A tryptophan sits at the heart of the site on our target, a four helix bundle protein from Bacillaceae, with charged side chains and small hydrophobic ones on the helices around it. The binder is a nanobody, numbered sequentially along its chain, with binding loops CDR1, CDR2 and CDR3. Every structure here is computed, and every effect on binding reflects a computational interface score rather than an experiment.

Target sequence: MTIEIDRFRKLNLYKQAIRFTHQVLDWTNENLDEIGRKECVWIRKMAMDIPRSIAKAAAEINVRNKYKKLNRGKEALQKVVPVLKHYGMDDNDLSVELLKLFNGYFGLLNRKKNANRG

Starting nanobody, our first incumbent: EVQLVESGGGVVQPGGSLRLSCAASGSISDIAFMAWYRQAPGKQRELVALIYSSGRTNSADSVKGRFTISRVNAKDTVYLQMNSLRPEDTALYYCYMVKVINDDVSDYWGQGTLVTVSS

Predicted structure:
């Protein structure tokens, strides 16, 4: 069983990733003509990969594989945010918060290797 | 599988110009867009300019009016013309390409070309 702090951080990370994804999907629907179809497909895929990667990481028992899955989500975030900002999508507060949550969870995984009990 | 090779970086004085090239080893006929990103030491990677399959372009505010992205499909090559260069333009410049085929997304990065603007 994961410790309560680990479970709480995973839940909040996932919830904020879902909020970000919905925000991006809604924005692309409203701005399709400006963005273009193929670009929109990529943007939507990057956004959806974030919560998907978190969910896959939650299912991993092996800490190294869990780290790899989480990193895929963080990378998707880092790829898409600059493009969204360029198109003038609203400020990046949620994306900044989301990046902080990813980094916090990576820190938690490192502490678990040090046999820290919760 | 596509490889991207950037060239054209170098050292230039403020106010000078450079032209970066990004040659793709395969067809760029199915691209969604190609882009230039840059990363200065200690800073986050940032978008510089995009060119879409339609030929439409967008540029970051910091380079608008100074940098122009263009594409020559027959050569599978994208260019970044950089004019009126400033010290803050010093960075490693990366070419990035996204292809979308039947909703299957592939992306590719070049290894980067260094631009240094100093007097």
């Amino acid at each position: 069983m994961t410790i309560e702090i680990d479970r709480f951080r995973k839940l909040n990370l996932y919830k904020q990733a879902i909020r970000f994804t919905h925000q991006v999907l809604d924005w692309t629907n409203e701005n399709l003509d400006e963005i273009g179809r193929k670009e929109c497909v990529w943007i939507r895929k990057m956004a959806m990969d974030i919560p998907r990667s978190i969910a896959k990481a939650a299912a991993e028992i092996n800490v190294r594989n869990k780290y790899k899955k989480l990193n895929r989500g963080k990378e998707a975030l880092q790829k898409v945010v600059p493009v969204l900002k360029h198109y003038g999508m609203d400020d990046n507060d949620l994306s900044v918060e989301l990046l902080k949550l990813f980094n916090g969870y990576f820190g938690l995984l490192n502490r678990k290797k040090n046999a820290n009990r919760g | 599988e596509v490889q991207l090779v950037e060239s054209g970086g170098g050292v230039v004085q403020p106010g000078g110009s450079l032209r970066l090239s990004c040659a793709a080893s395969g067809s760029i006929s199915d691209i969604a867009f190609m882009a230039w990103y840059r990363q200065a030491p200690g800073k986050q990677r940032e978008l510089v300019a995009l060119i879409y399959s339609s030929g439409r372009t967008n540029s970051a505010d910091s380079v608008k009016g100074r940098f122009t992205i263009s594409r020559v499909n027959a050569k599978d090559t994208v260019y970044l013309q950089m004019n009126s260069l400033r010290p803050e333009d010093t960075a490693l410049y990366y070419c990035y390409m996204v292809k979308v085929i039947n909703d299957d997304v592939s992306d590719y990065w070049g290894q980067g070309t260094l631009v240094t603007v100093s007097s």

What happens if we mutate alanine 32 to leucine in CDR1 and aspartate 107 to glycine in CDR3? Predicted affinity decreases sharply. Ala32 rests against target Lys38, and Asp107 forms a salt bridge with target Lys79. The variant cannot be placed reliably, so crowding and lost charge pairing are only plausible causes.

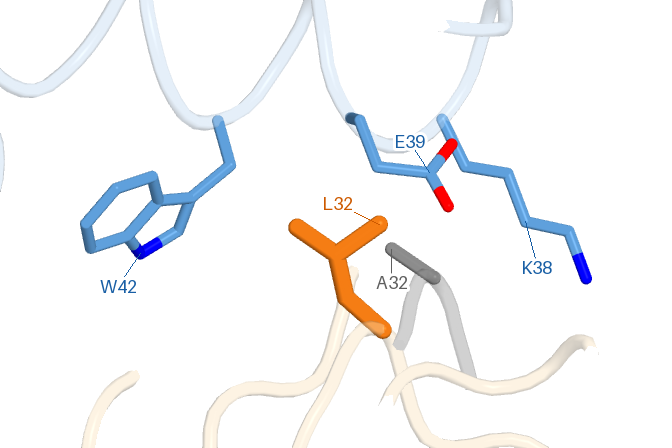
Alanine 32 to leucine beside target Lys38, Glu39 and Trp42, with the old side chain gray, the new orange and the target blue. The close-ups each come from a single predicted structure, whose polar contacts are dashed; only those that persist from model to model count as bonds in the text.

How about tyrosine 52 to valine in CDR2, with aspartate 107 to leucine? This variant is far inferior by the score. No dependable binding geometry emerges, but valine may fall short of target Glu39, which the tyrosine reaches, and leucine offers target Lys79 no charge.

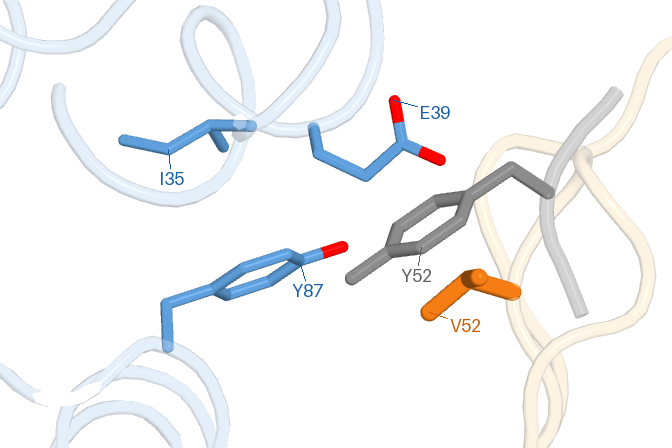
Tyrosine 52 to valine near target Ile35, Glu39 and Tyr87.

Suppose we combine tyrosine 52 to phenylalanine and arginine 56 to serine in CDR2 with valine 100 to histidine in CDR3? Predicted affinity is lower. Arg56 only grazes the target, whereas Val100 nestles against target Lys38 and Val41. A larger, polar ring may fit badly there, though the modelled complex is too uncertain to tell.

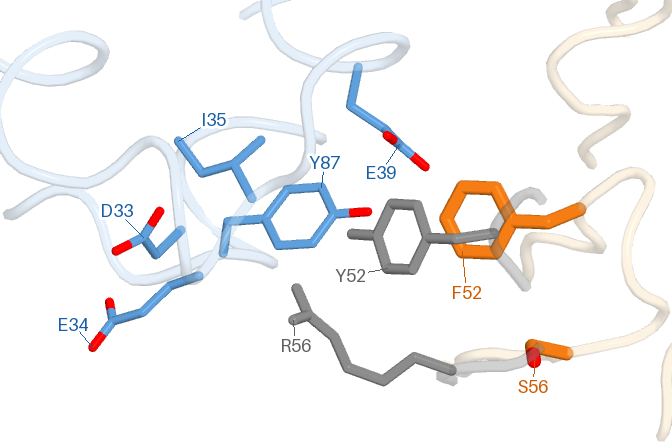
Tyrosine 52 to phenylalanine and arginine 56 to serine near target Glu34, Glu39 and Tyr87.

What follows from tyrosine 52 to isoleucine and asparagine 58 to glutamate in CDR2, plus valine 105 to asparagine in CDR3? Predicted affinity decreases. In the incumbent, Asn58 meets target His86 and Val105 lies across target Val41, Trp42 and Lys45. An amide may suit that greasy patch poorly, but the variant has no trustworthy placement to check.

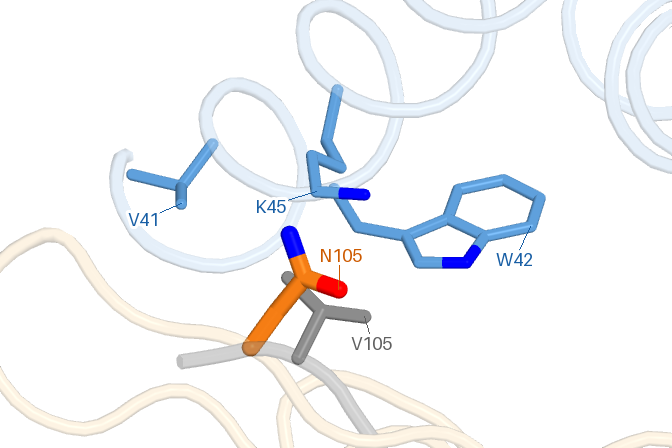
Valine 105 to asparagine beside target Val41, Trp42 and Lys45.

And aspartate 107 to glutamate alone? Predicted affinity increases, and this variant becomes the incumbent. Both acids form the salt bridge with target Lys79, so the partner is unchanged. Glutamate's extra methylene perhaps lets the charges meet with less strain.

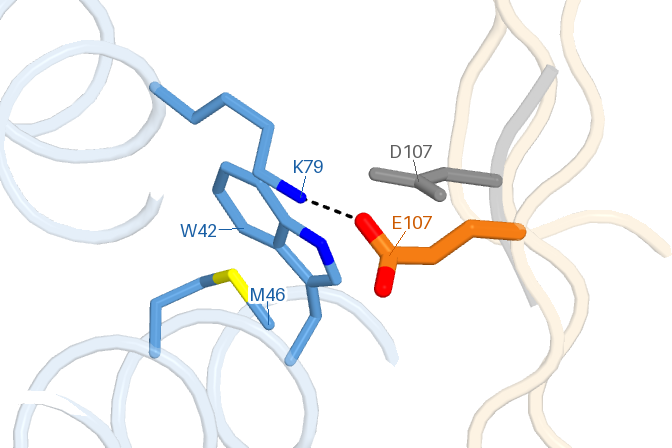
Aspartate 107 to glutamate near target Trp42, Met46 and Lys79.

What would you expect from alanine 32 to glutamine, with leucine 50 to arginine and tyrosine 52 to methionine in CDR2? Predicted affinity is much lower. The incumbent's Tyr52 lies against target Glu39, His86 and Tyr87, while Leu50 brushes target Val83. Losing the ring or putting charge beside a valine could hurt, though no convincing arrangement is found.

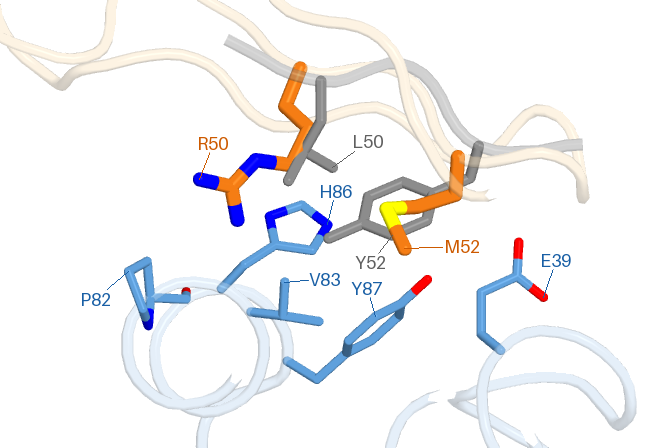
Tyrosine 52 to methionine and leucine 50 to arginine near target Glu39, Val83, His86 and Tyr87.

Where do asparagine 58 to leucine and valine 100 to aspartate take us? The variant is inferior by the score. Leu58 still touches target His86 but cannot keep asparagine's hydrogen bond, and Asp100 loses the hydrophobic target Val41. Hydrogen bonds from binder Ser53 to target Glu39 and from binder Asp30's backbone to target Lys38 also vanish. Either mutation could be responsible.

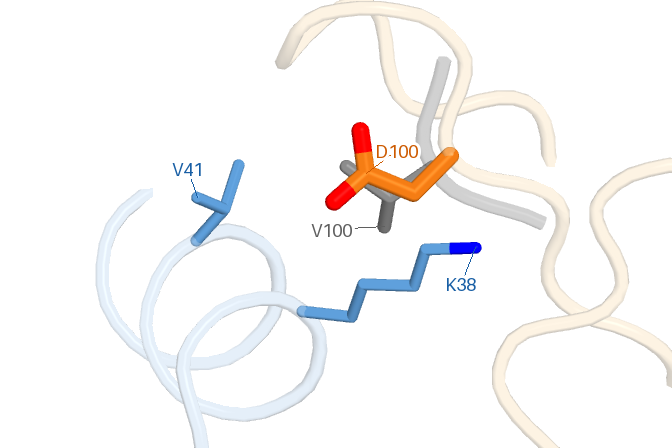
Valine 100 to aspartate beside target Lys38 and Val41.

What does valine 100 to alanine do by itself? Predicted affinity decreases. Alanine retains target Lys38 but no longer reaches target Val41. Binder Asp30 again loses its backbone hydrogen bond, and binder Asp103 loses its salt bridge with target Arg37. Valine's bulk therefore seems both to fill this spot and to steady nearby contacts.

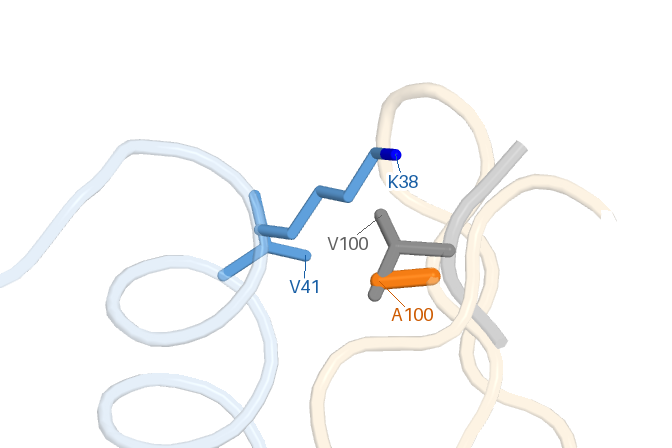
Valine 100 to alanine beside target Lys38 and Val41.

How does phenylalanine 33 to tyrosine in CDR1 fare alongside valine 100 to serine and aspartate 103 to tyrosine in CDR3? By the score, it is greatly inferior. These mutations add a hydroxyl to a ring resting on target Trp42, shrink the side chain facing target Val41 and remove the acid paired with target Arg37. The resulting structure is unreliable, and the blame cannot be divided.

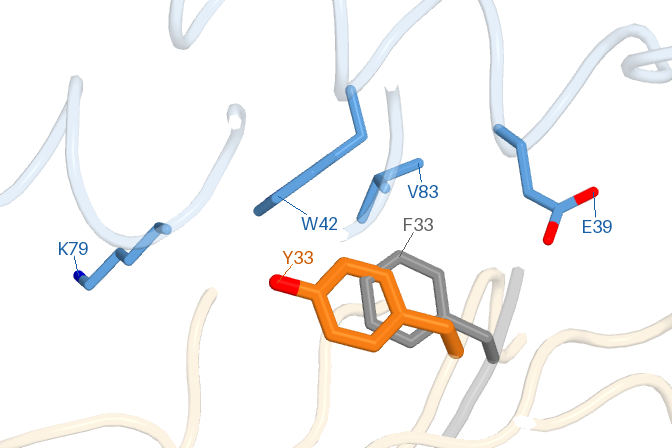
Phenylalanine 33 to tyrosine near target Glu39, Trp42, Lys79 and Val83.

What about asparagine 58 to serine alone? Predicted affinity is essentially unchanged, and the incumbent stays. Serine keeps both the hydrogen bond and the packing with target His86, suggesting that a small hydroxyl can do the amide's job.

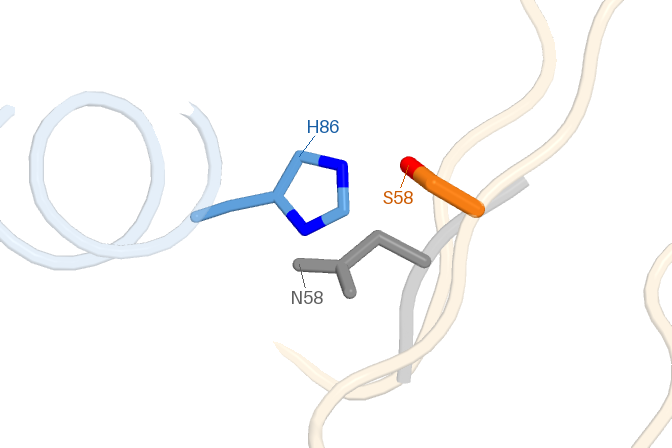
Asparagine 58 to serine beside target His86.

What if tyrosine 52 to phenylalanine comes with asparagine 58 to arginine and glutamate 107 to aspartate? The variant scores about level with the incumbent and is not kept. Each position retains its partners. Binder Tyr37 and Trp109 gain contact with target Lys79, while binder Ser53 loses its hydrogen bond, so gains and losses may cancel.

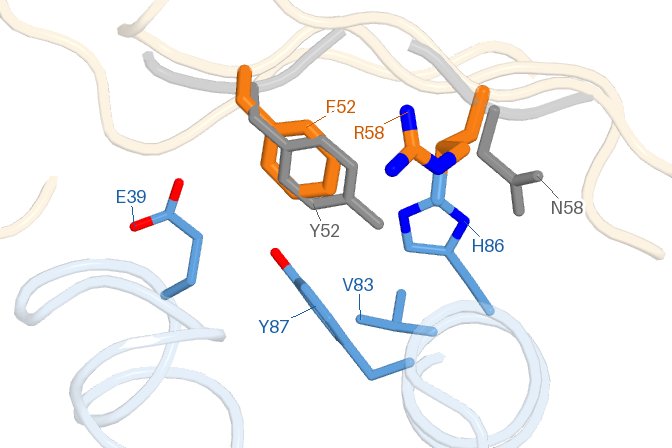
Tyrosine 52 to phenylalanine and asparagine 58 to arginine near target Glu39, Val83, His86 and Tyr87.

Which way do aspartate 30 to asparagine in CDR1 and aspartate 103 to glutamate move us? Predicted affinity is higher, and both mutations enter the incumbent. Glu103 keeps the salt bridge with target Arg37, but Asn30 gives up the salt bridge and backbone hydrogen bond with target Lys38, and binder Ser53's hydrogen bond disappears. These contacts do not explain the gain.

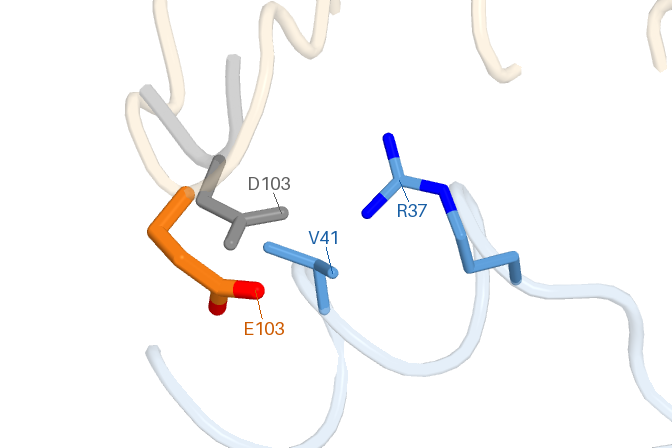
Aspartate 103 to glutamate beside target Arg37 and Val41.

What comes of leucine 50 to phenylalanine and threonine 57 to leucine in CDR2, with valine 100 to isoleucine? Predicted affinity decreases steeply. Phe50 gains packing against target Val83 and His86, Leu57 makes no lasting contact, and Ile100 extends to target Trp42. However, binder Val105 loses target Val41 and Trp42, so added bulk may displace a useful neighbor.

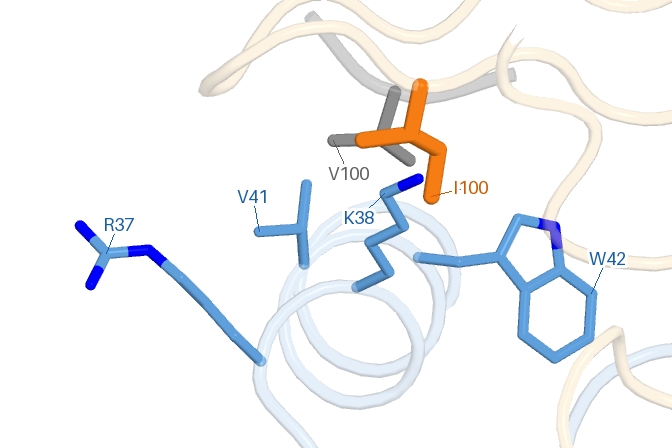
Valine 100 to isoleucine near target Arg37, Lys38, Val41 and Trp42.

How would you rate phenylalanine 33 to histidine, asparagine 58 to glycine and, in CDR3, tyrosine 96 to aspartate? The combination is inferior by the score. His33 stays on target Trp42 and adds a hydrogen bond to target Glu39. Yet Gly58 and Asp96 forfeit the hydrogen bonds to target His86 and Trp42 respectively, which may outweigh that addition.

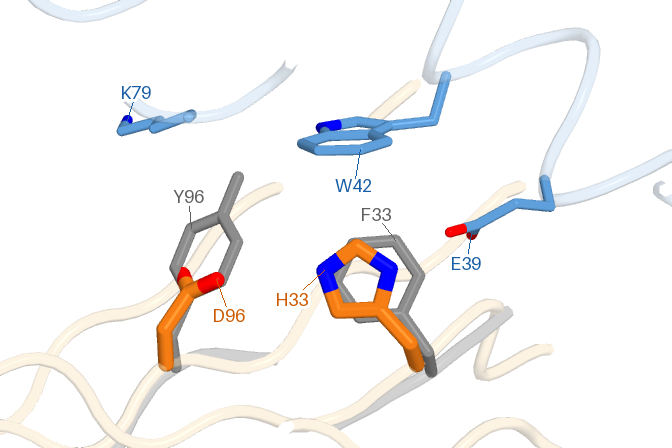
Phenylalanine 33 to histidine and tyrosine 96 to aspartate near target Glu39, Trp42 and Lys79.

And isoleucine 31 to valine in CDR1, with valine 100 to isoleucine and glutamate 103 to phenylalanine? Predicted affinity is far lower. Ile31 only skims target Lys38, so likelier causes are the extra bulk at position 100 or the removal of the acid facing target Arg37. With the variant's placement unresolved, both remain conjecture.

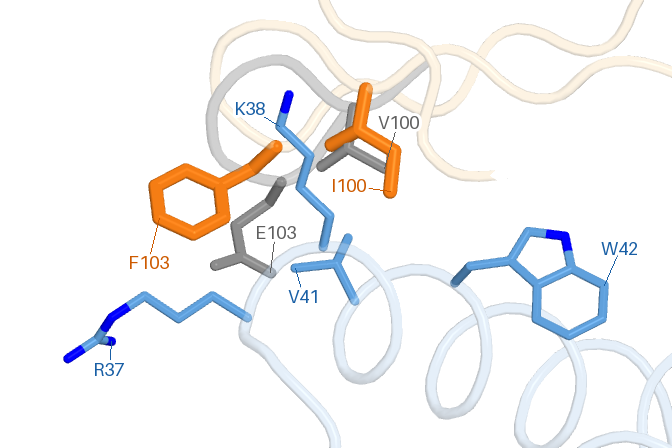
Valine 100 to isoleucine and glutamate 103 to phenylalanine near target Arg37, Lys38, Val41 and Trp42.

Suppose we join tyrosine 52 to phenylalanine, arginine 56 to serine and asparagine 58 to serine? This variant is superior by the score and becomes the incumbent. Phe52 loses tyrosine's hydrogen bond to target Tyr87 but now packs against target Val83 and His86 as well as Glu39 and Tyr87. Ser56 remains peripheral, and Ser58 touches target His86 without a hydrogen bond. Broader ring packing may help, though no mutation is isolated. The first two mutations appeared earlier with histidine at 100, which casts suspicion on that histidine.

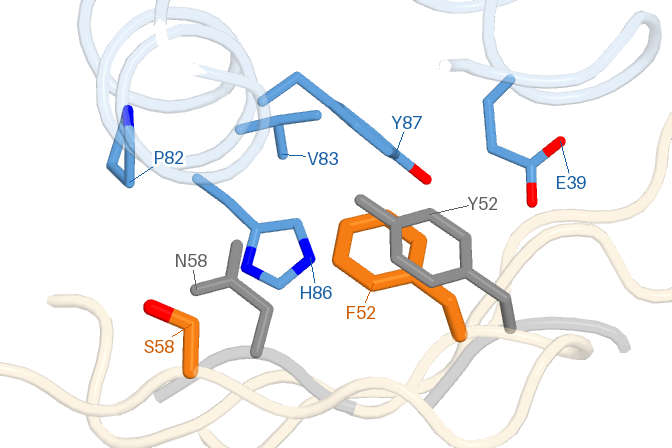
Tyrosine 52 to phenylalanine and asparagine 58 to serine near target Glu39, Val83, His86 and Tyr87.

What do threonine 57 to arginine and, in CDR3, tyrosine 96 to phenylalanine and valine 98 to isoleucine bring? Predicted affinity decreases greatly. Arg57 stays marginal and Ile98, like valine, leans on target Trp42, but Phe96 lacks the hydroxyl that bonded to that tryptophan. Binder framework Gln44 also loses its hydrogen bond to target Gln78. The missing hydroxyl is a reasonable but unproven cause.

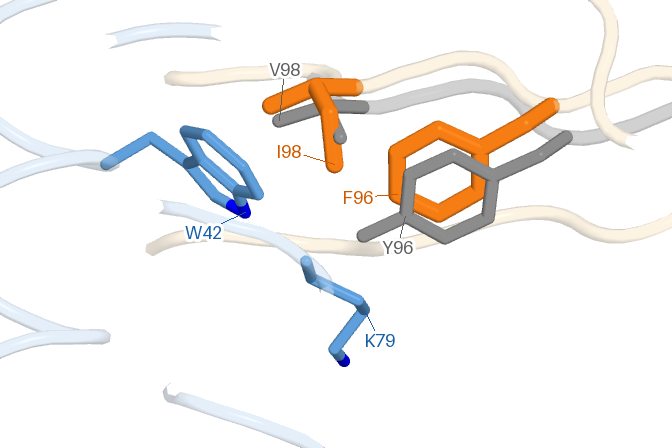
Tyrosine 96 to phenylalanine and valine 98 to isoleucine near target Trp42 and Lys79.

The best design overall carries aspartate 30 to asparagine, tyrosine 52 to phenylalanine, arginine 56 to serine, asparagine 58 to serine, aspartate 103 to glutamate and aspartate 107 to glutamate. Its predicted affinity is far higher than the starting nanobody's, and its interface is modelled with moderate confidence.

Final sequence: EVQLVESGGGVVQPGGSLRLSCAASGSISNIAFMAWYRQAPGKQRELVALIFSSGSTSSADSVKGRFTISRVNAKDTVYLQMNSLRPEDTALYYCYMVKVINEDVSEYWGQGTLVTVSS

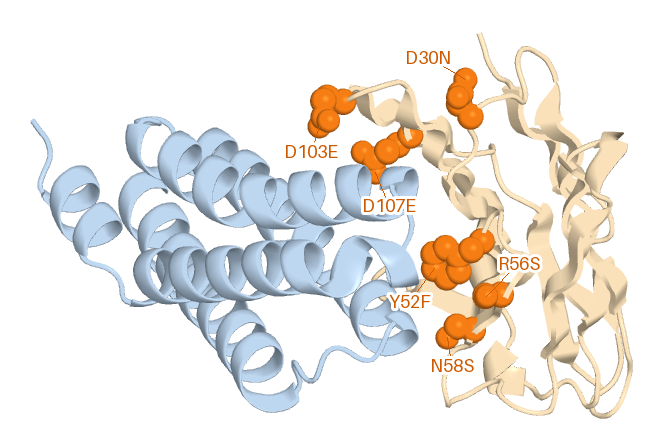
The whole final complex, with the target pale blue, the binder pale orange and side chains that differ from the start as orange spheres.

So what does this target want from a binder? The predictions favor surrounding target Trp42 with the binder's hydrophobic Phe33, Val98 and Val105, plus a hydrogen bond from Tyr96. They favor valine at binder position 100 against target Lys38 and Val41, and acids at 103 and 107 facing target Arg37 and Lys79. Glutamate's advantage is isolated only at 107, and the Arg37 bridge is not among the final model's main contacts. Near target His86, they favor an aromatic ring at binder position 52 and accept several polar side chains at 58.

The clearest thing to avoid is shrinking binder Val100. On the weaker evidence of combined mutations, the predictions also disfavor enlarging it, replacing the ring at 52 with an aliphatic chain, removing either acid, putting bulk or charge at 50, and losing the hydroxyl at 96.